Nanobody design against a Gfo/Idh/MocA family protein

The target is a Gfo/Idh/MocA family protein from Weissella cibaria.

Target sequence: MSLNWGIIGTGTIANEMAASLLAHQQPAMAVTARDQAKLTAFAEQYQIPKTYETVADLFADETIDAVYIATPHNTHFDFIKQALAHHKHVLAEKAITVSNEEYTIVRKLAQDAGLVLLEAMTPVHMPLFKRLRELINQGSLGQIKVINTTFGSHKPYDPKNRFLNLI

Starting nanobody, numbered sequentially along the chain: QVQLQESGGGLVQPGGSLRLSCAASGSISSIRATGWYRQAPGKQREQVATIFRSGRTRYADSVKGRFTISRDNAKNTVYLQMNSLKPEDTAVYYCNALVLDSNNDPYVSWGQGTQVTVSS

Structure prediction before any mutation:
């Protein structure tokens, strides 16, 4: 499955995502951020063909299938709503929203619209992403909720809400 | 405000066809996408097909090649042509629309649903 990604933000976390996409030979299609100097350098570094001055311009680009939101958390609610309004799947860094009310609104919106909204794992532990993929590939999981409960996790893993279901 | 009304459901034999209609009224220029969903008893609601404002379409794997979504802008109506129907297609079919309100905030408007029953 190939998705055209738009990246919102150029900080440390966004660099990790852009590098991962490039390493999988699927560089992001577009990027936007407030800092224009960082934006140009970021796009060159990760072979991203499009830069936009505003998030609105990136959202209006119909060639973008999914967006990765890596800006301060207080921007997430508005950016998630706008991305969903332009028919884009959303992967947002934690915290996905500032309140439970905001989260409920955007989750219901995504579910009703048939779009995926996922909260990204912290990038400090990118090896955890590889480990989760390995567990899934072993074919012994059956149901990830059961495995998390058995190993002392009180928070079951929900694979339909995780980034791995899209890759 | 966008209001949706489904029609065209009914009883049909396996292998048969039905065409569902989703007529939209109200602030229809604000619709960004219109979709068909279905829910069988005891199951979660699932996406069937979506048509975007641009005309791009998307289908669930279970219906590809059998169902076609289309739009008639003159009638403000989205259609789901369902061919080669199977008993597992039995469900209540709902249309919805992804809509922007006057503040450009998105919301989803749902129809009330129409029953499709595929039985010999």
């Amino acid at each position: 499955m190939s998705l055209n990604w738009g990246i919102i933000g150029t900080g440390t976390i966004a660099n990790e995502m852009a590098a991962s996409l490039l390493a999988h030979q699927q560089p992001a299609m577009a990027v936007t951020a407030r800092d224009q100097a960082k934006l140009t350098a970021f796009a060159e570094q990760y072979q991203i063909p499009k830069t936009y001055e505003t998030v609105a311009d990136l959202f209006a680009d119909e060639t973008i299938d999914a967006v990765y939101i890596a800006t301060p958390h207080n921007t997430h609610f508005d950016f998630i709503k706008q991305a969903l309004a332009h028919h884009k799947h959303v992967l947002a860094e934690k915290a996905i929203t500032v309140s439970n009310e905001e989260y409920t609104i955007v989750r219901k919106l995504a579910q009703d619209a048939g779009l995926v909204l996922l909260e990204a794992m912290t990038p400090v532990h990118m090896p955890l992403f590889k480990r989760l993929r390995e567990l899934i590939n072993q074919g012994s999981l059956g149901q990830i909720k059961v495995i998390n409960t058995t190993f002392g996790s009180h928070k079951p893993y929900d694979p339909k809400n995780r980034f791995l279901n899209l890759i | 405000q966008v209001q949706l009304q489904e029609s065209g459901g009914g009883l049909v034999q396996p292998g048969g066809s039905l065409r569902l209609s989703c007529a939209a009224s109200g602030s229809i220029s604000s619709i960004r996408a219109t979709g068909w969903y279905r829910q069988a008893p005891g199951k979660q609601r699932e996406q069937v097909a979506t048509i975007f404002r641009s005309g791009r379409t998307r289908y669930a794997d279970s219906v590809k090649g059998r169902f076609t979504i289309s739009r008639d802008n003159a009638k403000n109506t989205v259609y789901l042509q369902m061919n080669s129907l199977k008993p597992e297609d039995t469900a209540v079919y709902y249309c919805n629309a992804l809509v922007l309100d006057s503040n450009n905030d998105p919301y989803v408007s749902w129809g009330q649903g129409t029953q499709v029953t595929v039985s010999s």

All structures and changes in binding here come from a computer model assessing predicted interfaces, and none is measured.

1. We begin with Leu100Tyr in the binder's CDR3, and predicted binding is reduced. The leucine only grazes Ala85, on a target helix, and with tyrosine the model cannot settle on a pose. So light a contact does little to explain the loss. We keep the starting design as the running best.

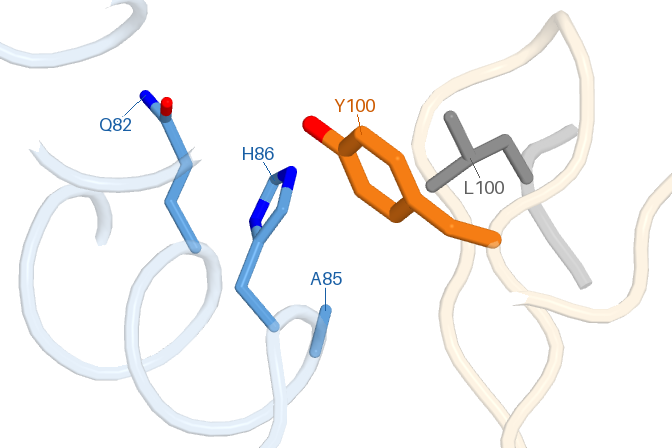
Leu100Tyr near target Gln82, Ala85 and His86, with the old side chain gray, the new one orange and target residues blue. Only one of the repeated predictions is pictured each time, with dashes for its possible hydrogen bonds; some don't hold up in repeat predictions, and the text doesn't count them.

2. Next is Arg53Lys in CDR2, which leaves predicted binding essentially unchanged. The arginine has no lasting contact with the target, and the lysine just brushes its Glu62. Trading one positive side chain for another seems to matter little this far out, and the running best stays.

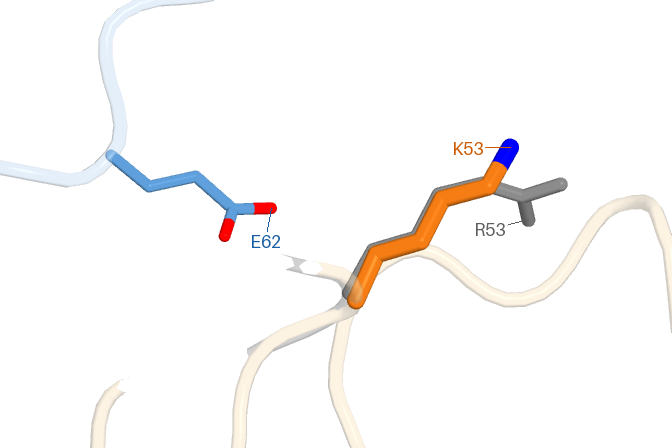
Arg53Lys near target Glu62, with the old binder laid onto the new pose.

3. With Asp105Glu and Pro106Met together in CDR3, the modelled interaction gets much weaker. Asp105 forms a salt bridge with target Lys81, while Pro106 nestles against Lys81, Ala85 and Leu109. The mutant has no reliable pose. Glutamate keeps the charge but reaches farther, and methionine replaces a rigid ring with a long, flexible chain. Either could upset the fit, and we drop both.

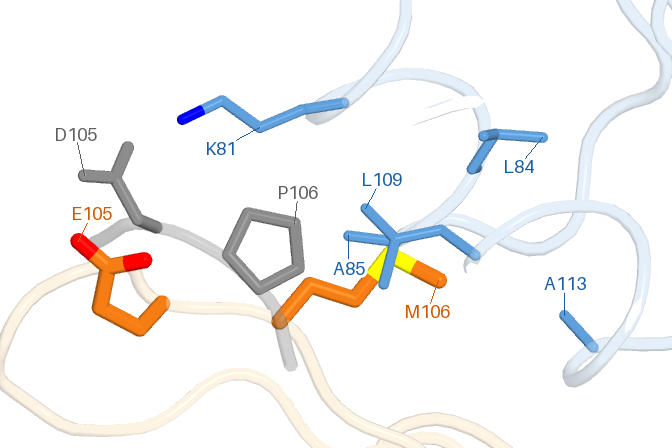
Asp105Glu and Pro106Met beside target Lys81, Leu84, Ala85, Leu109 and Ala113.

4. Pro106Ala with Val108Leu, both in CDR3, makes no real difference to predicted binding. Of the proline's target partners, alanine keeps only Lys81, but Leu108 adds Leu109 to the valine's contacts with Asp112 and Ala113. The larger side chain may make up for the smaller one. Elsewhere, binder Ala33 loses target His87, while Tyr37, Leu100 and Asn104 gain contacts. The running best is unchanged.

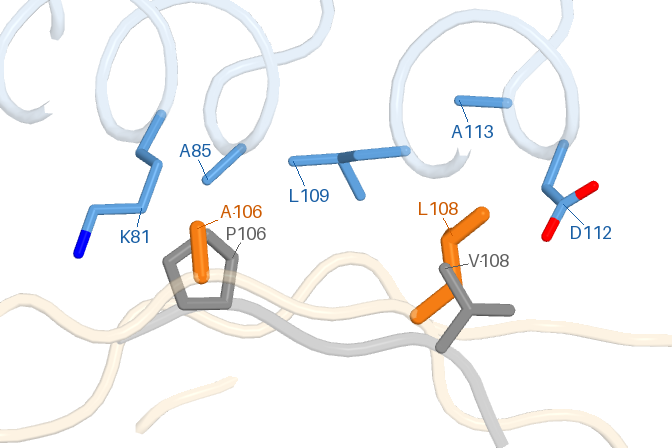
Pro106Ala and Val108Leu with target Lys81, Ala85, Leu109, Asp112 and Ala113.

5. Asn96Leu, also in CDR3, is expected to hurt. The asparagine hydrogen-bonds to the backbone of target Asp112, and the leucine mutant cannot be placed with confidence. Leucine is similar in size but has no polar group to offer, so the missing bond is a plausible cause. Asn96 stays.

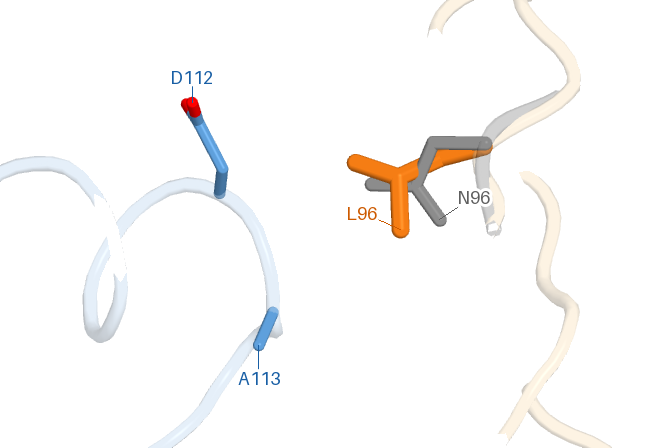
Asn96Leu near target Asp112 and Ala113, with the mutant laid onto the earlier pose.

6. For Leu98Gln in CDR3, predicted binding is sharply reduced. The leucine lies against target Ala85 and His87, and with glutamine no dependable pose emerges. An amide is costly to bury without hydrogen-bond partners, which suggests that this spot needs a nonpolar side chain. We keep the leucine.

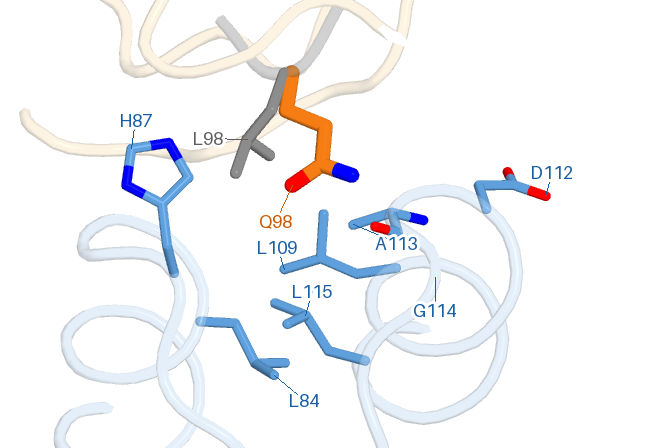
Leu98Gln among target Leu84, His87, Leu109 and Ala113, with the mutant laid onto the earlier pose.

7. Moving to CDR1, we try Arg32Lys, and the modelled interaction holds about steady. Both side chains merely skim target Ala85 and His86. In this pose the position appears to contribute little, and the starting design remains the running best.

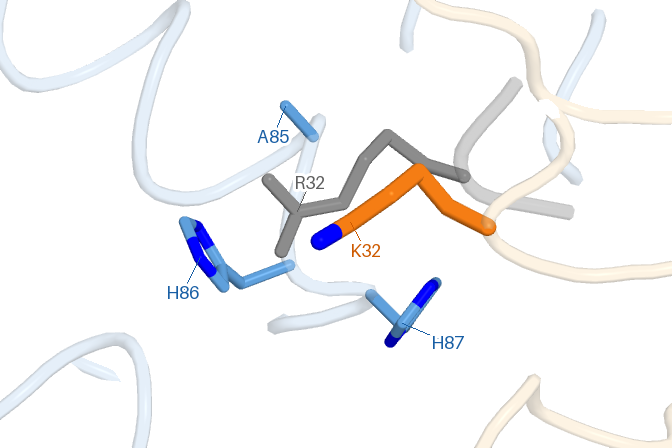
Arg32Lys beside target Ala85, His86 and His87.

8. This mutant pairs Arg53Lys with Arg58Tyr in CDR2, and predicted binding is improved. Position 53 has no stable contact before or after. Arg58 grazes target His89, Gly114 and Leu115, whereas Tyr58 rests against the loop residue Gly139 and hydrogen-bonds to its backbone. The pose shifts, and binder Arg32 and Arg56 gain hydrogen bonds to the backbone of target Ala85 and His87, respectively. In exchange, Ala33 leaves His87, Leu98 leaves Ala85, and Tyr37 loses its bond to Ala113. Since Arg53Lys alone is neutral, the tyrosine probably drives the gain. Both changes enter the new running best.

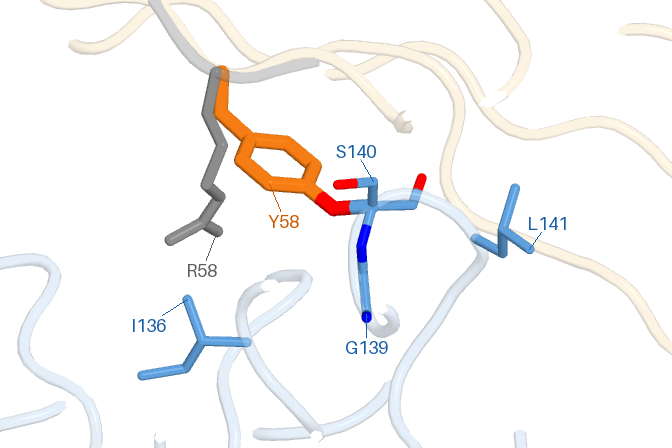
Arg58Tyr near target Ile136, Gly139, Ser140 and Leu141, with the old binder laid onto the new pose.

9. On that design, Arg32Lys in CDR1 with Val108Ile in CDR3 is expected to hurt badly. Arg32 now bonds to the backbone of target Ala85 and, through its own backbone, to His87, while Val108 sits against Asp112. The mutant yields no trustworthy pose. Lysine, tolerated earlier, may not reproduce the arginine's new role, or isoleucine may crowd the helix. We cannot separate the two and keep neither.

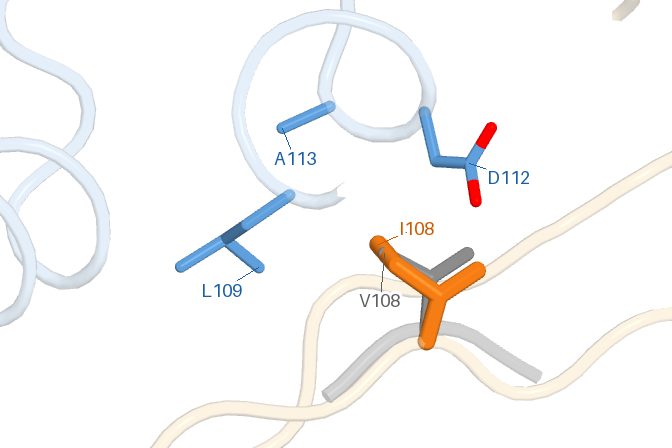
Val108Ile beside target Leu109, Asp112 and Ala113.

10. The changes here are Arg32Ala in CDR1 and Ser54Asn in CDR2, and the modelled interaction gets weaker. Ala32 loses the arginine's hydrogen bonds and hardly reaches target Ala85, and binder Arg56 loses its bond to His87. Position 54 just brushes Glu62 either way. The contacts point toward the loss of arginine, though it is not tested alone. The running best stands.

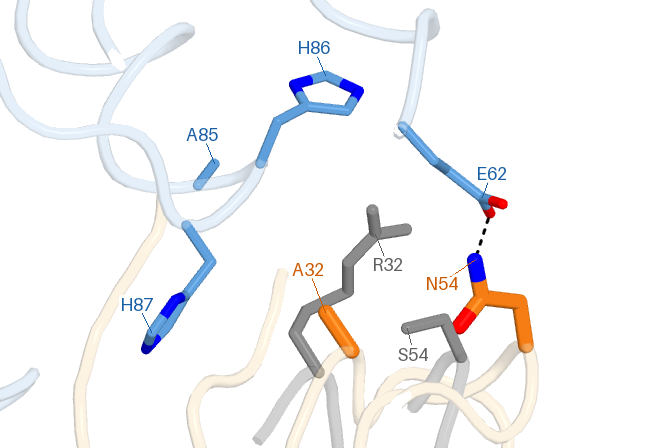
Arg32Ala and Ser54Asn with target Glu62, Ala85, His86 and His87.

11. Combining Tyr59Glu in CDR2 with Leu98Ile in CDR3 reduces predicted binding. Neither residue at 59 holds a contact with the target. Ile98 keeps the leucine's contact with Ala113 and adds Ala85, but the pose moves, and binder Arg32, Tyr37 and Arg56 lose bonds to the backbone of Ala85, Gly114 and His87, respectively. The local gain in packing may be outweighed by those losses, and both changes are set aside.

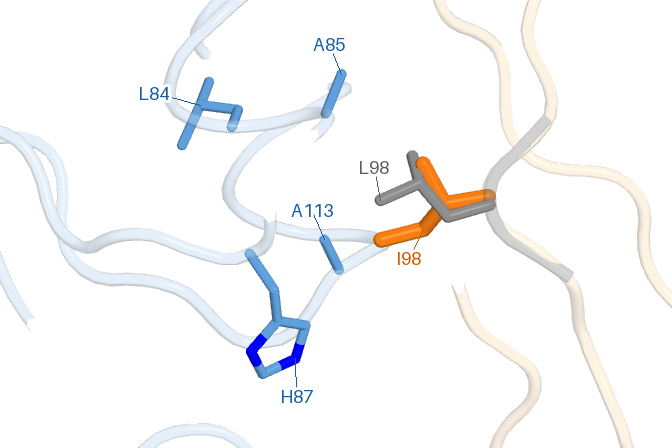
Leu98Ile among target Leu84, Ala85, His87 and Ala113, with the old binder laid onto the new pose.

12. We return to CDR1 and CDR3 with Arg32Gln and Val108Phe, and the modelled interaction becomes far weaker. The running best has Arg32 bonded to target Ala85 and His87 and Val108 against Asp112, but this mutant's placement is uncertain. Glutamine is shorter than arginine and uncharged, and phenylalanine is much bulkier than valine. Either might be responsible, and neither goes forward.

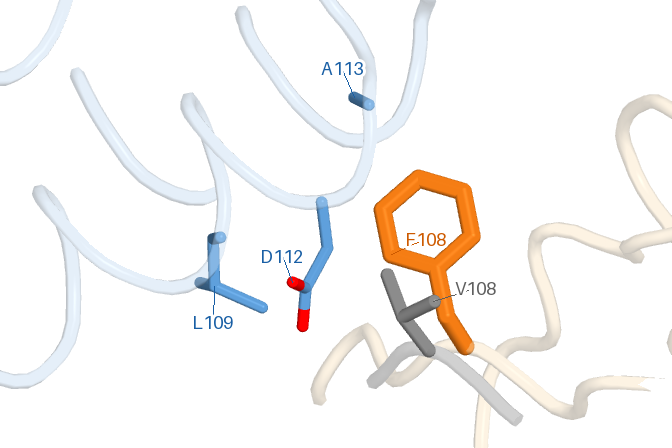
Val108Phe beside target Leu109, Asp112 and Ala113.

13. Now comes Phe52Asn in CDR2, and predicted binding is greatly improved. Both residues lie against target His87, but the pose shifts. Binder Ala33 and Thr50 join in against His87, and Ser54 meets Glu62, while Arg32 and Arg56 give up their bonds to Ala85 and His87. A smaller side chain may let its neighbors close in around the histidine. This becomes the running best.

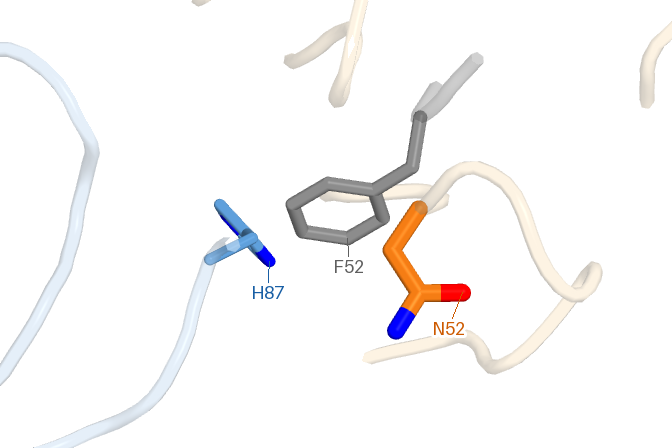
Phe52Asn against target His87.

14. With Tyr58Leu in CDR2 and Asn96Tyr in CDR3, predicted binding falls steeply. Tyr58 by now only skims target Met1 and Ile136, and leucine settles against Met1. Tyr96 contacts Ala113 and bonds to its backbone, replacing the asparagine's bond to Asp112. Binder Tyr37 gains a bond to Gln111, and Asn52 leaves His87 for the backbone of Glu62. The new contacts apparently cannot replace those at Asp112 and His87, so we discard the pair.

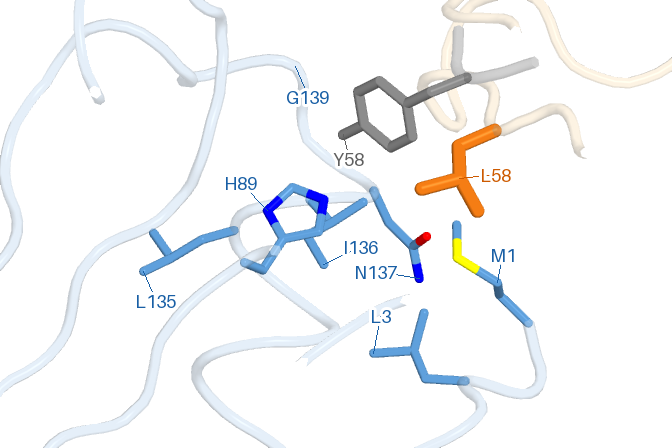
Tyr58Leu near target Met1, Leu3, His89, Ile136 and Gly139.

15. Asn52Leu in CDR2 together with Leu100Tyr in CDR3 makes the modelled interaction stronger. Leu52 keeps the contact with target His87, so position 52 does not seem to need a polar group. Where Leu100 grazes Ala85, Tyr100 lies against both Ala85 and His86. Binder Arg56 trades its packing against Asp65 for a hydrogen bond to the backbone of Glu62. Leu100Tyr alone is unfavorable in the starting design, so it may suit the shifted pose, or Leu52 may supply the gain. Both go into the running best.

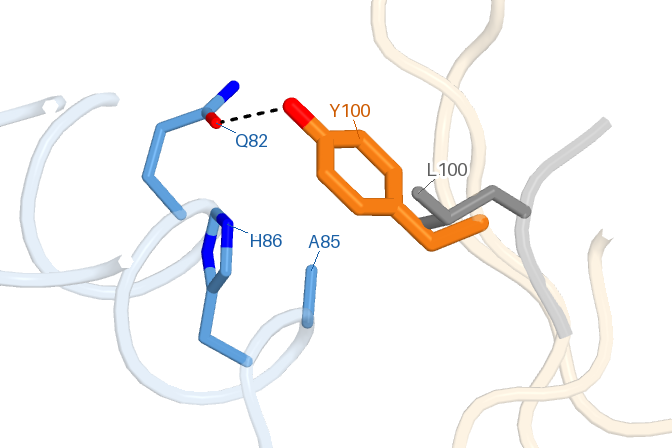
Leu100Tyr beside target Gln82, Ala85 and His86.

16. Leu98Ile with Pro106Lys, both in CDR3, is expected to hurt severely. Leu98 fits against target Ala85, His87 and Ala113, and Pro106 against Lys81, Ala85 and Leu109. The model finds no convincing pose for the mutant. Isoleucine branches closer to the backbone, and lysine would bring a positive charge near Lys81, so either could disturb this patch. The running best stays.

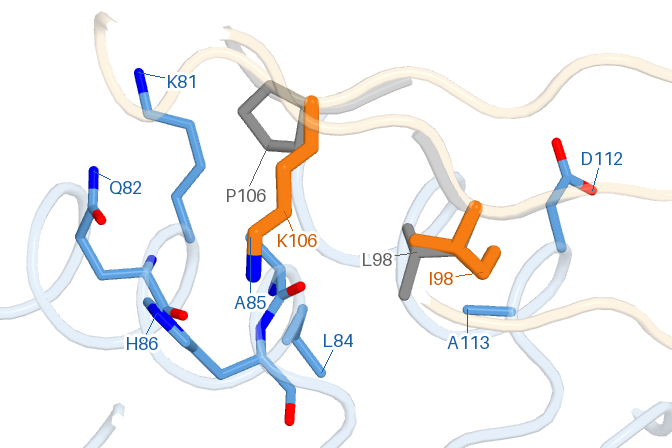
Leu98Ile and Pro106Lys near target Lys81, Ala85, His86 and Ala113, with the mutant laid onto the earlier pose.

The best design overall is mutant 15, which differs from the start by Phe52Leu, Arg53Lys, Arg58Tyr and Leu100Tyr. Its predicted binding is much stronger, and its interface is modelled with confidence.

Final sequence: QVQLQESGGGLVQPGGSLRLSCAASGSISSIRATGWYRQAPGKQREQVATILKSGRTYYADSVKGRFTISRDNAKNTVYLQMNSLKPEDTAVYYCNALVYDSNNDPYVSWGQGTQVTVSS

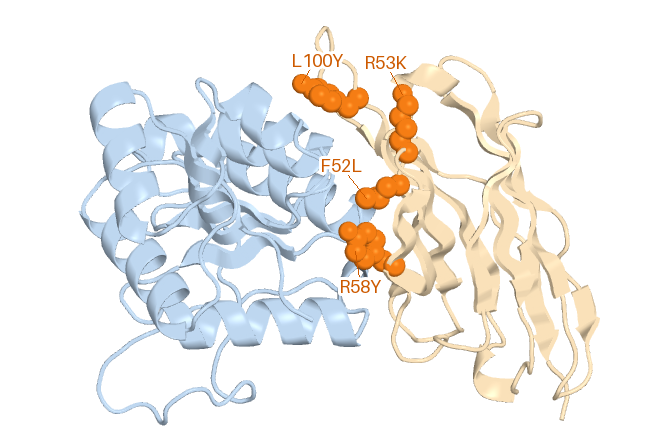
The final complex, with the target pale blue, the binder pale orange and the side chains that differ from the start as orange spheres.

So what does this target want? The predictions favor close packing around its Ala85 and His87. The binder's Leu98 is central there, with Ala33, Leu52 and Tyr58 meeting His87 in the final pose and Tyr100 covering Ala85 and His86. Position 52 does better with something smaller than phenylalanine. Tyrosine is favored at 58, though its partners vary with the pose, and at 100 it is supported only alongside Leu52.

Around that center, the predictions favor hydrogen bonds to the target's backbone, from Asn96 to Asp112 and from framework Tyr37 to Asp112 and Gly114. Opposite charges pair at the edges, binder Asp105 with target Lys81 and binder Arg56 with target Asp65. Compact Pro106 lies against Lys81, Ala85 and Leu109, while Val108 and Trp110 cover Asp112.

The clearest things to avoid are glutamine at 98 and leucine at 96. Long side chains at 106, isoleucine at 98, tyrosine at 96, and isoleucine or phenylalanine at 108 are also suspect, though each is tried only with another change. Finally, Arg32 and Leu100 suggest that a change is worth reassessing whenever the predicted pose moves.